# Side-chain chemistry of a nanobody against a Streptomyces YbjQ family protein

How does a binder grip a surface where small nonpolar side chains lie among charges and hydrogen-bonding groups? Covering nonpolar atoms releases ordered water, but covering a polar group costs energy unless the binder supplies it with a new partner. Our target, a YbjQ family protein from an unclassified Streptomyces, poses this problem along a largely helical site flanked by loops. The binder is a nanobody of 117 residues. All structures and binding outcomes here are computed predictions, with no assay behind them.

Target sequence: MSPTRAEKKERQLREQQLKEAYSAHTGFYSATLDAPPHPHTALGLAVGGQQLSAIEAVVSMQAYARARGADGVLGVSICSVPTIPASFVAYGTAVKWAEQAEEE

Starting nanobody: QVQLQESGGGLVQPGGSLRLSCAASGSISSHFAMGWYRQAPGKQREPVAISVRGGNTYYAEPVKGRFTISRDNAQNKVYLQMNSLKPEDTAVYYCWLYNLRRDRESWGQGTQVTVSS

Structure prediction before any mutation:
């Protein structure tokens, strides 16, 4: 009944890919800590839809933030919802990078 | 990689309507997010409407109440119904799909929408 070594390797790779998608993605930053990588302006709350996995909840929140013209989401939180099966909602503060010229 | 072909653009008078269609070369049921962006001359490409798995849809503020995004997973198509068009809606409209598992975006080549009297 144990998974093969090849199955374990594929699972580890998939887990790494999910972690990378969760933490950073193609110019759309999301972080659980308020650690601003750039100067920014807050646009307000970003709230995703209810999803069956945490990473899907994060991407749903990112879609909300994208539609508001945001560049990222800071202070991300993920809540579990006691549905059957369990589900998740992600939310945070939508932000726009204040990429002002430094010489200004 | 999925190829996207937009259609339905054209010239329309202010107050008119157009329906954009985006045909995908493969199944879109595995794509977590899909939507429409637009780019007017001299401006950055901006989001218009995004649909996420689970039924959530999000709209840019200038188009709320006028535009409606929809999808047909069986036919692998994404639609944008545009009503009450204004000259400021003039742009090239791009279909967009996001594959979560591959962390990959797919873009169409764009279809021109021109709103003028």

Numbering runs sequentially along each chain and follows no antibody scheme.

At the start, the binder's CDR1 places F32 against target Q51, E56 and V59. Its CDR2 covers target S60, A63, Y64 and R66 with I50, V52 and Y58, while R53 pairs with target E56. CDR3 reaches target H25, I55, E56, V59 and R66, and framework residues Y37 and P47 also meet R66. Each round makes a substitution in the working design, meaning the best design so far, and compares the two.

## Round 1: Y58L

The Y58L variant has lower predicted affinity than the working design. In CDR2, Y58 hydrogen-bonds to target S60 and rests against A63 and Y64. Leucine is nonpolar but has neither the flat ring nor the hydroxyl, and the variant cannot be placed reliably on the target. Either loss could be responsible. Y58 stays.

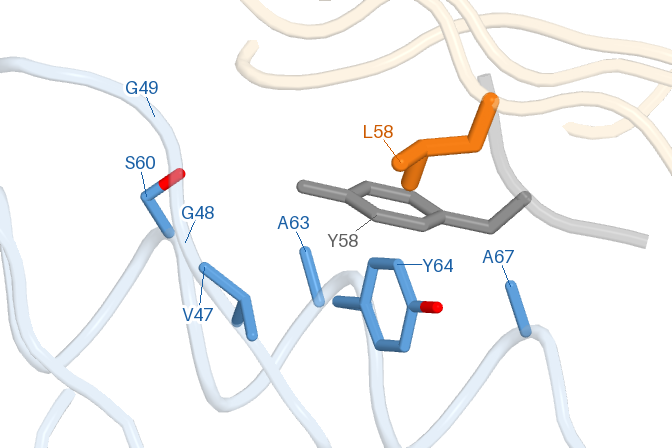
Y58L near target S60, A63 and Y64, with the old side chain gray, the new one orange and target residues blue. These views use one predicted model apiece and draw its polar contacts as dashes; the text goes by what most predictions agree on, which may be fewer bonds.

## Round 2: N56D

With N56D, predicted binding improves. This CDR2 asparagine only grazes target G49, Q50, Q51 and S60, and aspartate stays in similarly light contact with G49, Q51 and S60. A carboxylate could suit the hydrogen-bond donors nearby, but no new bond appears, so the contacts do not explain the gain. N56D enters the working design.

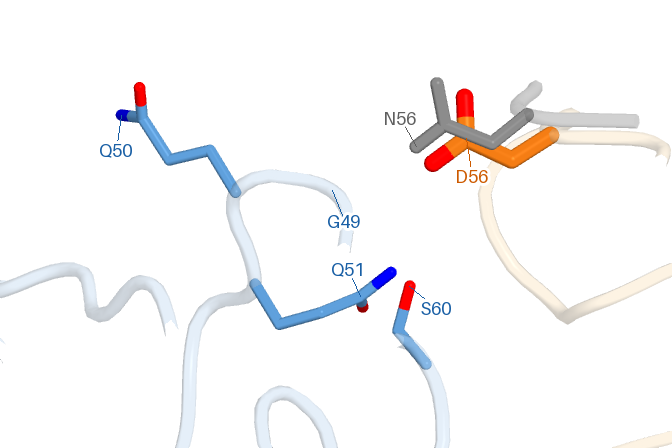
N56D beside target G49, Q50, Q51 and S60.

## Round 3: Y58I

At first look, Y58I seems to hurt predicted binding badly. Isoleucine cannot reproduce tyrosine's hydrogen bond to target S60, and its branched shape is a poor copy of the ring lying against A63 and Y64. No dependable complex emerges, suggesting that nonpolar character alone is insufficient here. We keep tyrosine.

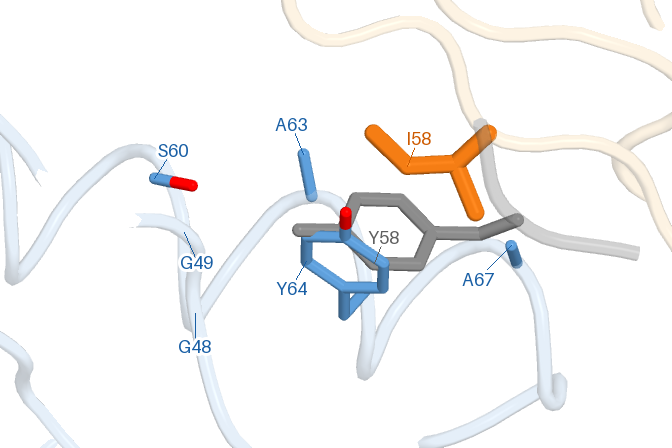
Y58I with target G48, G49, S60, A63, Y64 and A67.

## Round 4: Y58N

Y58N is a probable impairment in the prediction. Asparagine still contacts target A63 and Y64, but it hydrogen-bonds to R68 in place of S60. Elsewhere, binder K64 comes close to the like-charged target R68, and binder D103 leaves target H25. The new hydrogen bond apparently does not repay these changes, and the substitution is dropped.

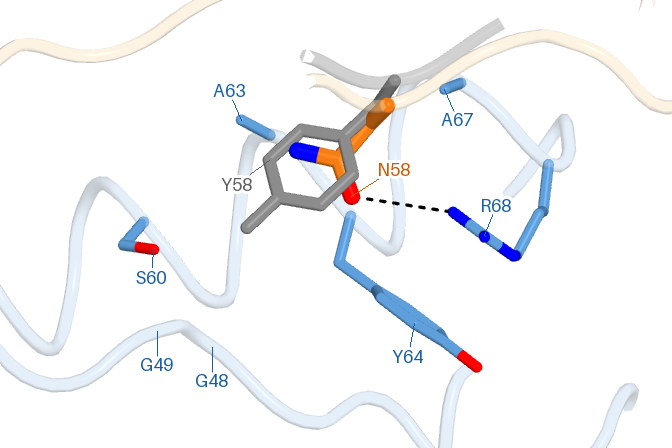
Y58N near target S60, A63, Y64 and R68.

## Round 5: V52A

The V52A change sharply decreases the binder's predicted affinity. V52, in CDR2, sits against target S60. Alanine removes both methyl branches, and the variant's position on the target becomes uncertain. Those branches may fill space against the helix or support the shape of the loop. Valine is retained.

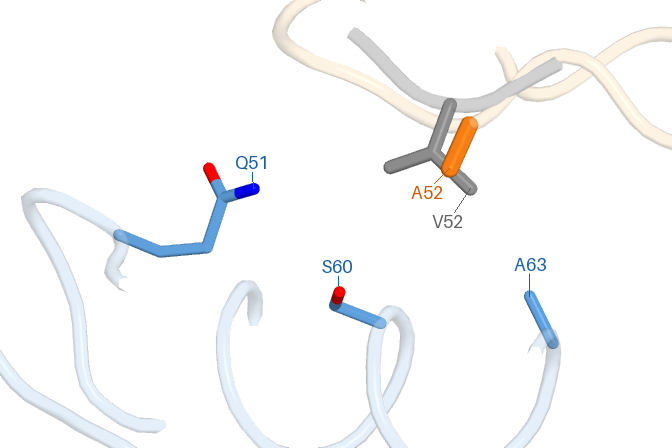
V52A laid onto the earlier design's pose, with target Q51, S60 and A63.

## Round 6: Y58M

Between the working design and Y58M, the working design is by far the better predicted binder. Methionine is long and flexible, but it lacks the hydroxyl that bonds to target S60 and the rigid face that meets A63 and Y64. The variant finds no trustworthy binding orientation, so length seems no replacement for tyrosine's chemistry. Y58 remains.

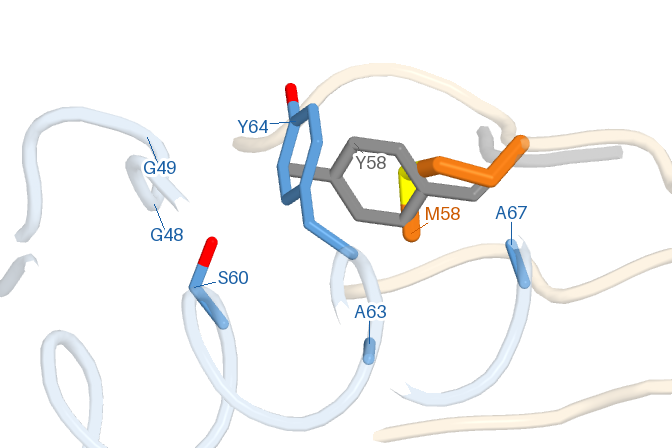
Y58M beside target S60, A63, Y64 and A67.

## Round 7: V52S

The V52S variant has much lower predicted affinity. Serine could in principle hydrogen-bond to target S60, which valine only leans against, yet the complex cannot be modelled with confidence. Serine and alanine are both small and unbranched, which points to lost volume or shape as their shared problem. V52S is set aside.

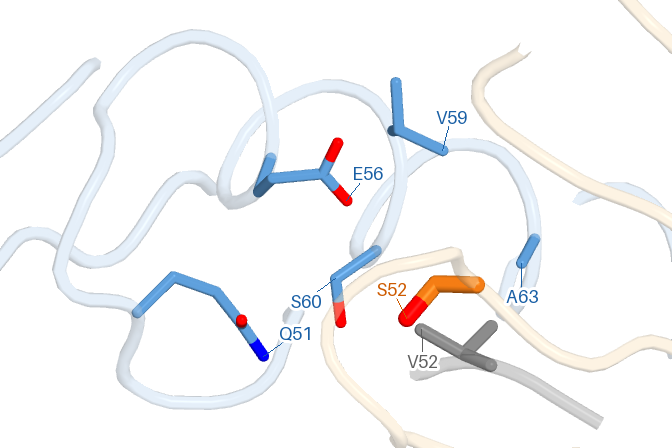
V52S among target Q51, E56, V59, S60 and A63.

## Round 8: R101S

With R101S, predicted binding holds steady. Neither arginine nor serine makes a lasting target contact from this CDR3 position. Removing a large charged side chain probably costs little because it has no partner to lose. With no gain, the working design keeps R101.

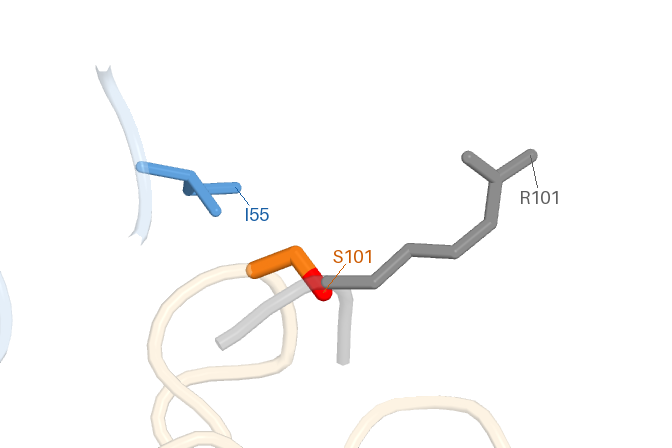
R101S near target I55, with the old binder laid onto the new pose.

## Round 9: F32L

F32L seems to help predicted binding. In CDR1, phenylalanine touches target Q51, E56 and V59, whereas leucine keeps only the nonpolar V59. Binder D56 now hydrogen-bonds to target Q51, S60 and the backbone of G49. In exchange, binder R53 loses its backbone bond to target Q51, and binder D103 parts from target H25.

A plausible reading is that the smaller side chain leaves room for the polar groups to pair up, so a substitution can pay off through another loop. F32L is carried forward alongside N56D.

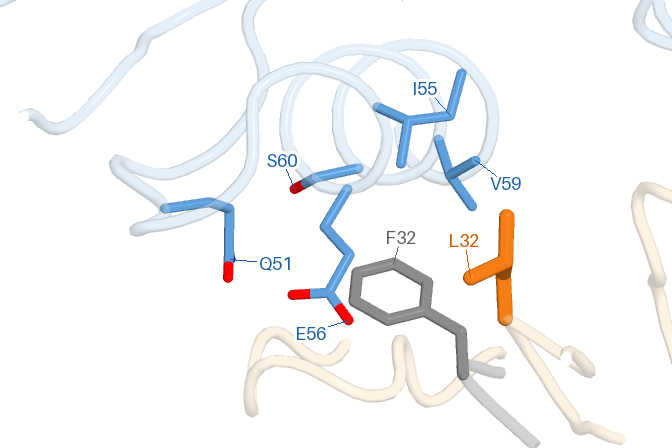
F32L with target Q51, I55, E56, V59 and S60.

## Round 10: L100N

The prediction makes L100N a probable wash. Leucine in CDR3 lies against target T26 and I55, while asparagine merely brushes these two, A24 and H25. Loosening this contact has little effect, so it probably contributes little. L100 stays.

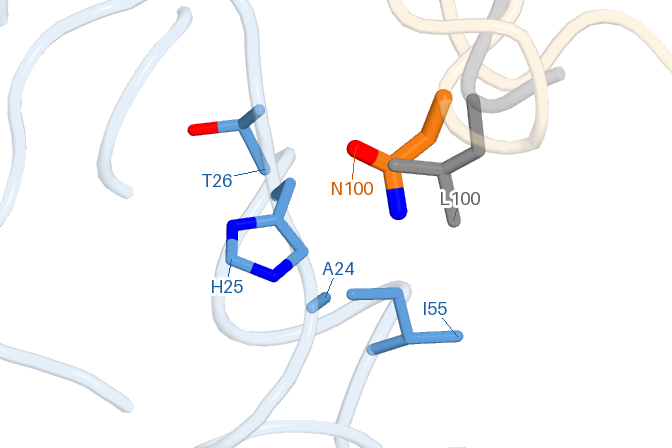
L100N near target A24, H25, T26 and I55.

## Round 11: R53L

The R53L change decreases predicted affinity. Arginine in CDR2 forms a salt bridge with target E56, which uncharged leucine scarcely reaches. Binder Y58 and Y98 also lose hydrogen bonds to the target backbone at S60 and G27, respectively, and binder L100 slips off target T26. The charge pair may therefore help position the wider interface. We keep R53.

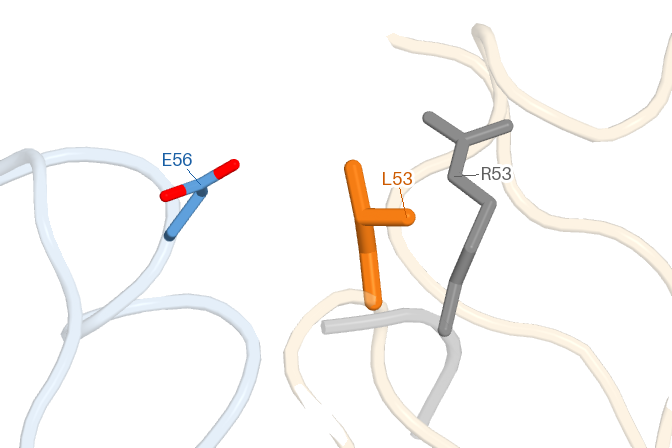
R53L facing target E56.

## Round 12: I50N

Of the working design and I50N, the working design is predicted to bind far better. I50, in CDR2, covers target A63 and R66. Alanine's methyl group and arginine's hydrocarbon stem suit a nonpolar neighbor, whereas an amide would probably shed water there without adequate compensation. The variant yields no reliable placement and is discarded.

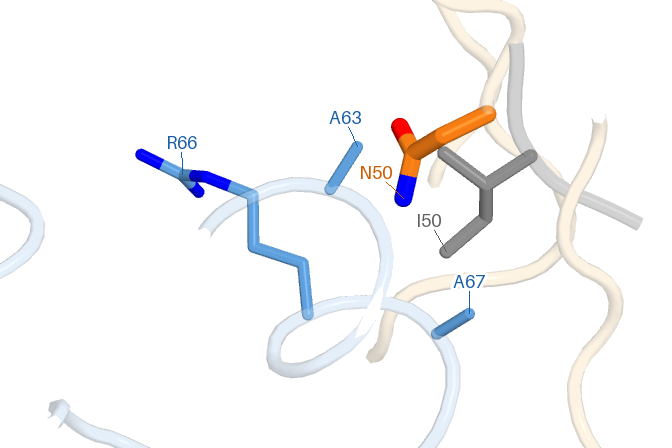
I50N beside target A63, R66 and A67.

## Round 13: V52T

The V52T variant has higher predicted affinity. Valine by now contacts target V59 and S60, and threonine retains V59. The backbone of binder G54 gains a hydrogen bond to target Q51, while binder Y58 loses its bond to the backbone of target S60.

Unlike alanine and serine, threonine preserves valine's branching at the beta carbon, so shape is the likely requirement. Its hydroxyl shows no direct bond to the target, and the gain may come from a small adjustment of CDR2. V52T joins the working design.

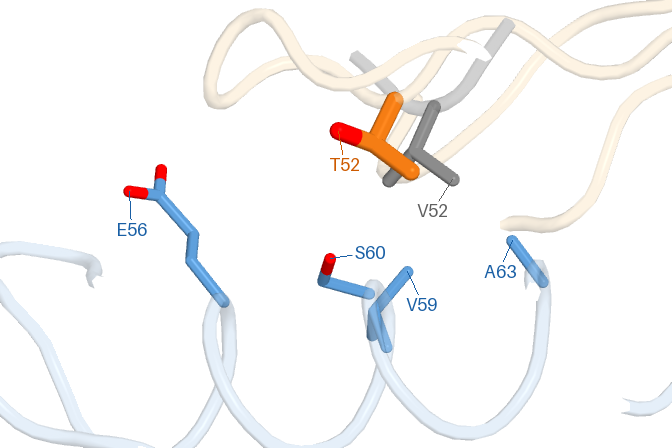
V52T with target E56, V59, S60 and A63.

## Round 14: E105L

With E105L, predicted binding weakens greatly. Glutamate in CDR3 forms a salt bridge with target R66, and leucine leaves no well-defined complex. Binder P47 and I50 also lie against this arginine, so its charge may particularly need a partner in such nonpolar surroundings. E105 is retained.

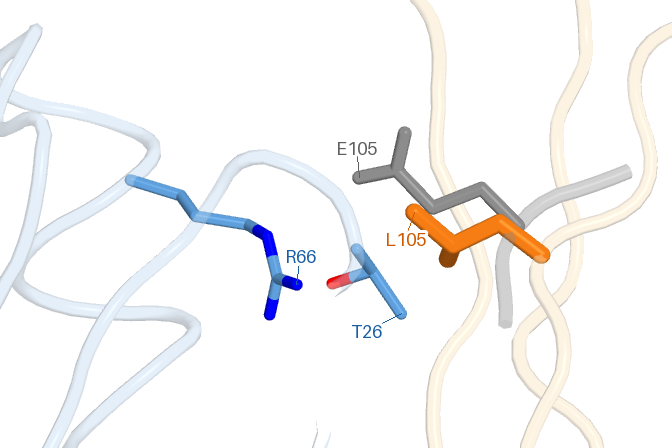
E105L laid onto the earlier design's pose, with target T26 and R66.

## Round 15: L100Y

L100Y seems neutral for predicted binding. Leucine now only skims target I55, while tyrosine settles against I55, V58 and V59. The extra contact brings no clear benefit. Since asparagine was also neutral, this position appears tolerant of both size and polarity. Leucine stays.

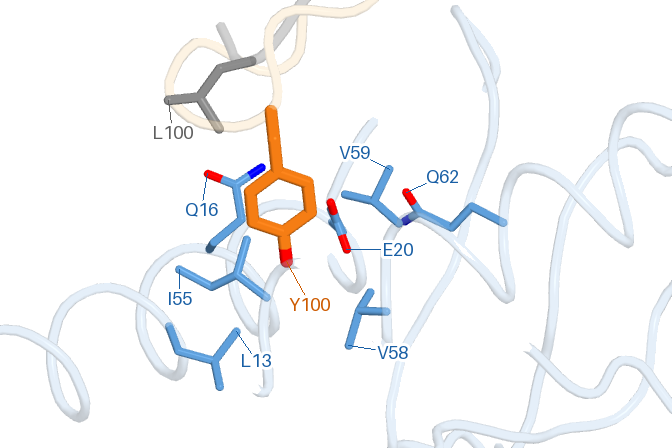
L100Y near target I55, V58, V59 and Q62.

## Round 16: A33I

A33I is a probable impairment of modelled binding. In CDR1, isoleucine turns alanine's faint contact with target V59 into a firm one. Binder I50 also gains target A67, and binder Y98 gains target G27, but the salt bridge from binder E105 to target R66 disappears. The added bulk may shift the binder enough to break a pairing worth more than the new contacts. We keep A33.

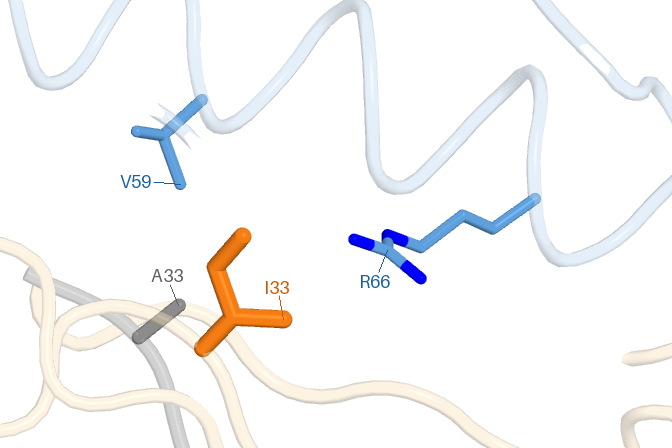
A33I with target V59 and R66.

## Round 17: Y58D

The Y58D change greatly decreases predicted affinity. In the working design, tyrosine hydrogen-bonds to target S60 and the backbone of G49 while covering S60, A63 and Y64. Aspartate is short and charged, and the variant cannot be positioned with any certainty. Like the other replacements, it presumably cannot supply both a broad face and a far-reaching polar group. Y58 stays.

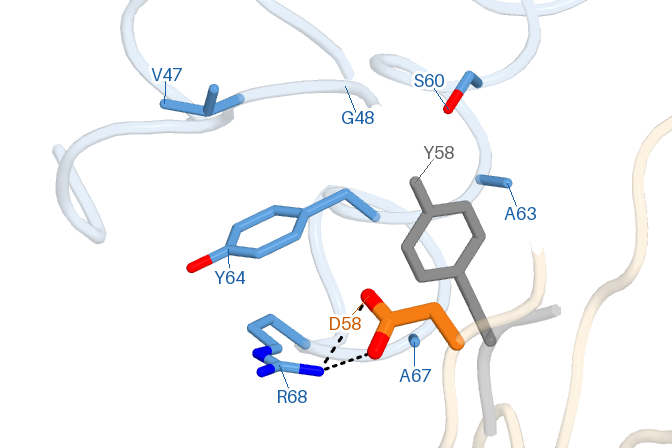
Y58D near target S60, A63, Y64, A67 and R68.

## Round 18: I50F

Between the working design and I50F, neither is clearly the better predicted binder. Phenylalanine keeps target R66 and trades A63 for A67, while binder T52 picks up target S60. Set beside I50N, this suggests that the position needs nonpolar bulk but accepts different shapes. I50 is retained.

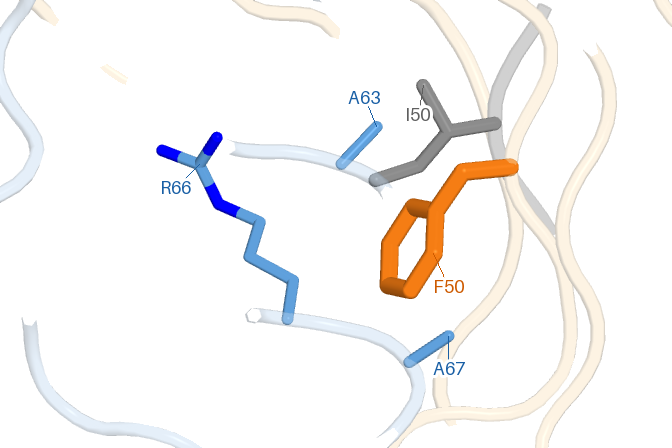
I50F beside target A63, R66 and A67.

## Round 19: G54Q

The G54Q variant has lower predicted affinity. Glycine in CDR2 bonds to target Q51 through its backbone. Glutamine loses that bond, although it contacts Q51 and hydrogen-bonds to target E56, and binder T52 gains target S60. The contacts alone do not settle why this is worse, but the loop may need a backbone conformation that glycine adopts more easily. G54 stays.

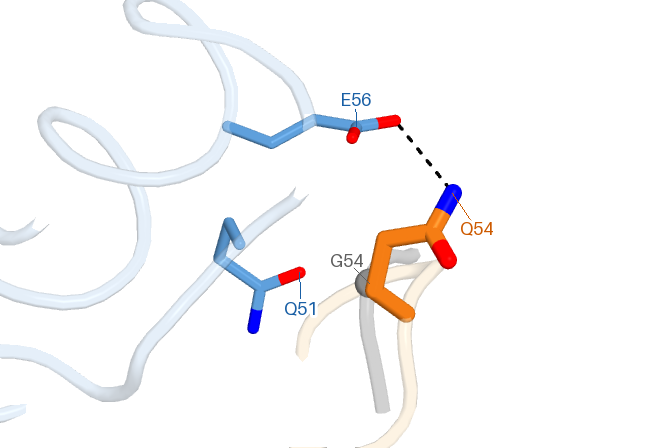
G54Q with target Q51 and E56.

## The resulting design

The best design carries F32L/V52T/N56D. It is predicted to bind far better than the starting nanobody, though its modelled interface is only moderately confident.

Final nanobody: QVQLQESGGGLVQPGGSLRLSCAASGSISSHLAMGWYRQAPGKQREPVAISTRGGDTYYAEPVKGRFTISRDNAQNKVYLQMNSLKPEDTAVYYCWLYNLRRDRESWGQGTQVTVSS

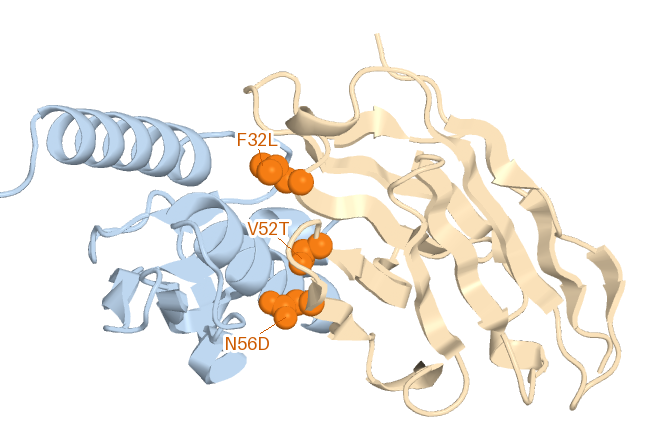
The whole final complex, with the target pale blue, the binder pale orange and side chains that differ from the start as orange spheres.

## What this target wants from a binder

The predictions favor nonpolar cover along the target helix, with a charged partner toward each end. Binder R53 pairs with target E56, and binder E105 with target R66. Between them, binder position 50 needs a sizeable nonpolar side chain, isoleucine or phenylalanine. Position 52 favors a beta-branched one against target V59, with threonine preferred, and leucine at 32 meets the same valine.

Toward the target loop bearing G49 and Q51, the predictions favor a hydrogen-bond network built from binder D56, the backbone of G54 and Y58. That tyrosine also covers target S60, A63 and Y64, and none of the replacements tried matches it. Binder positions 100 and 101 appear more forgiving.

The changes to avoid, by these predictions, are neutralizing either salt bridge, shrinking position 52, putting an amide at 50, replacing Y58 with a nonaromatic residue, and adding bulk at 33 or 54. Extra contact is not enough in itself: the favored substitutions are modest changes that leave both charge pairs intact.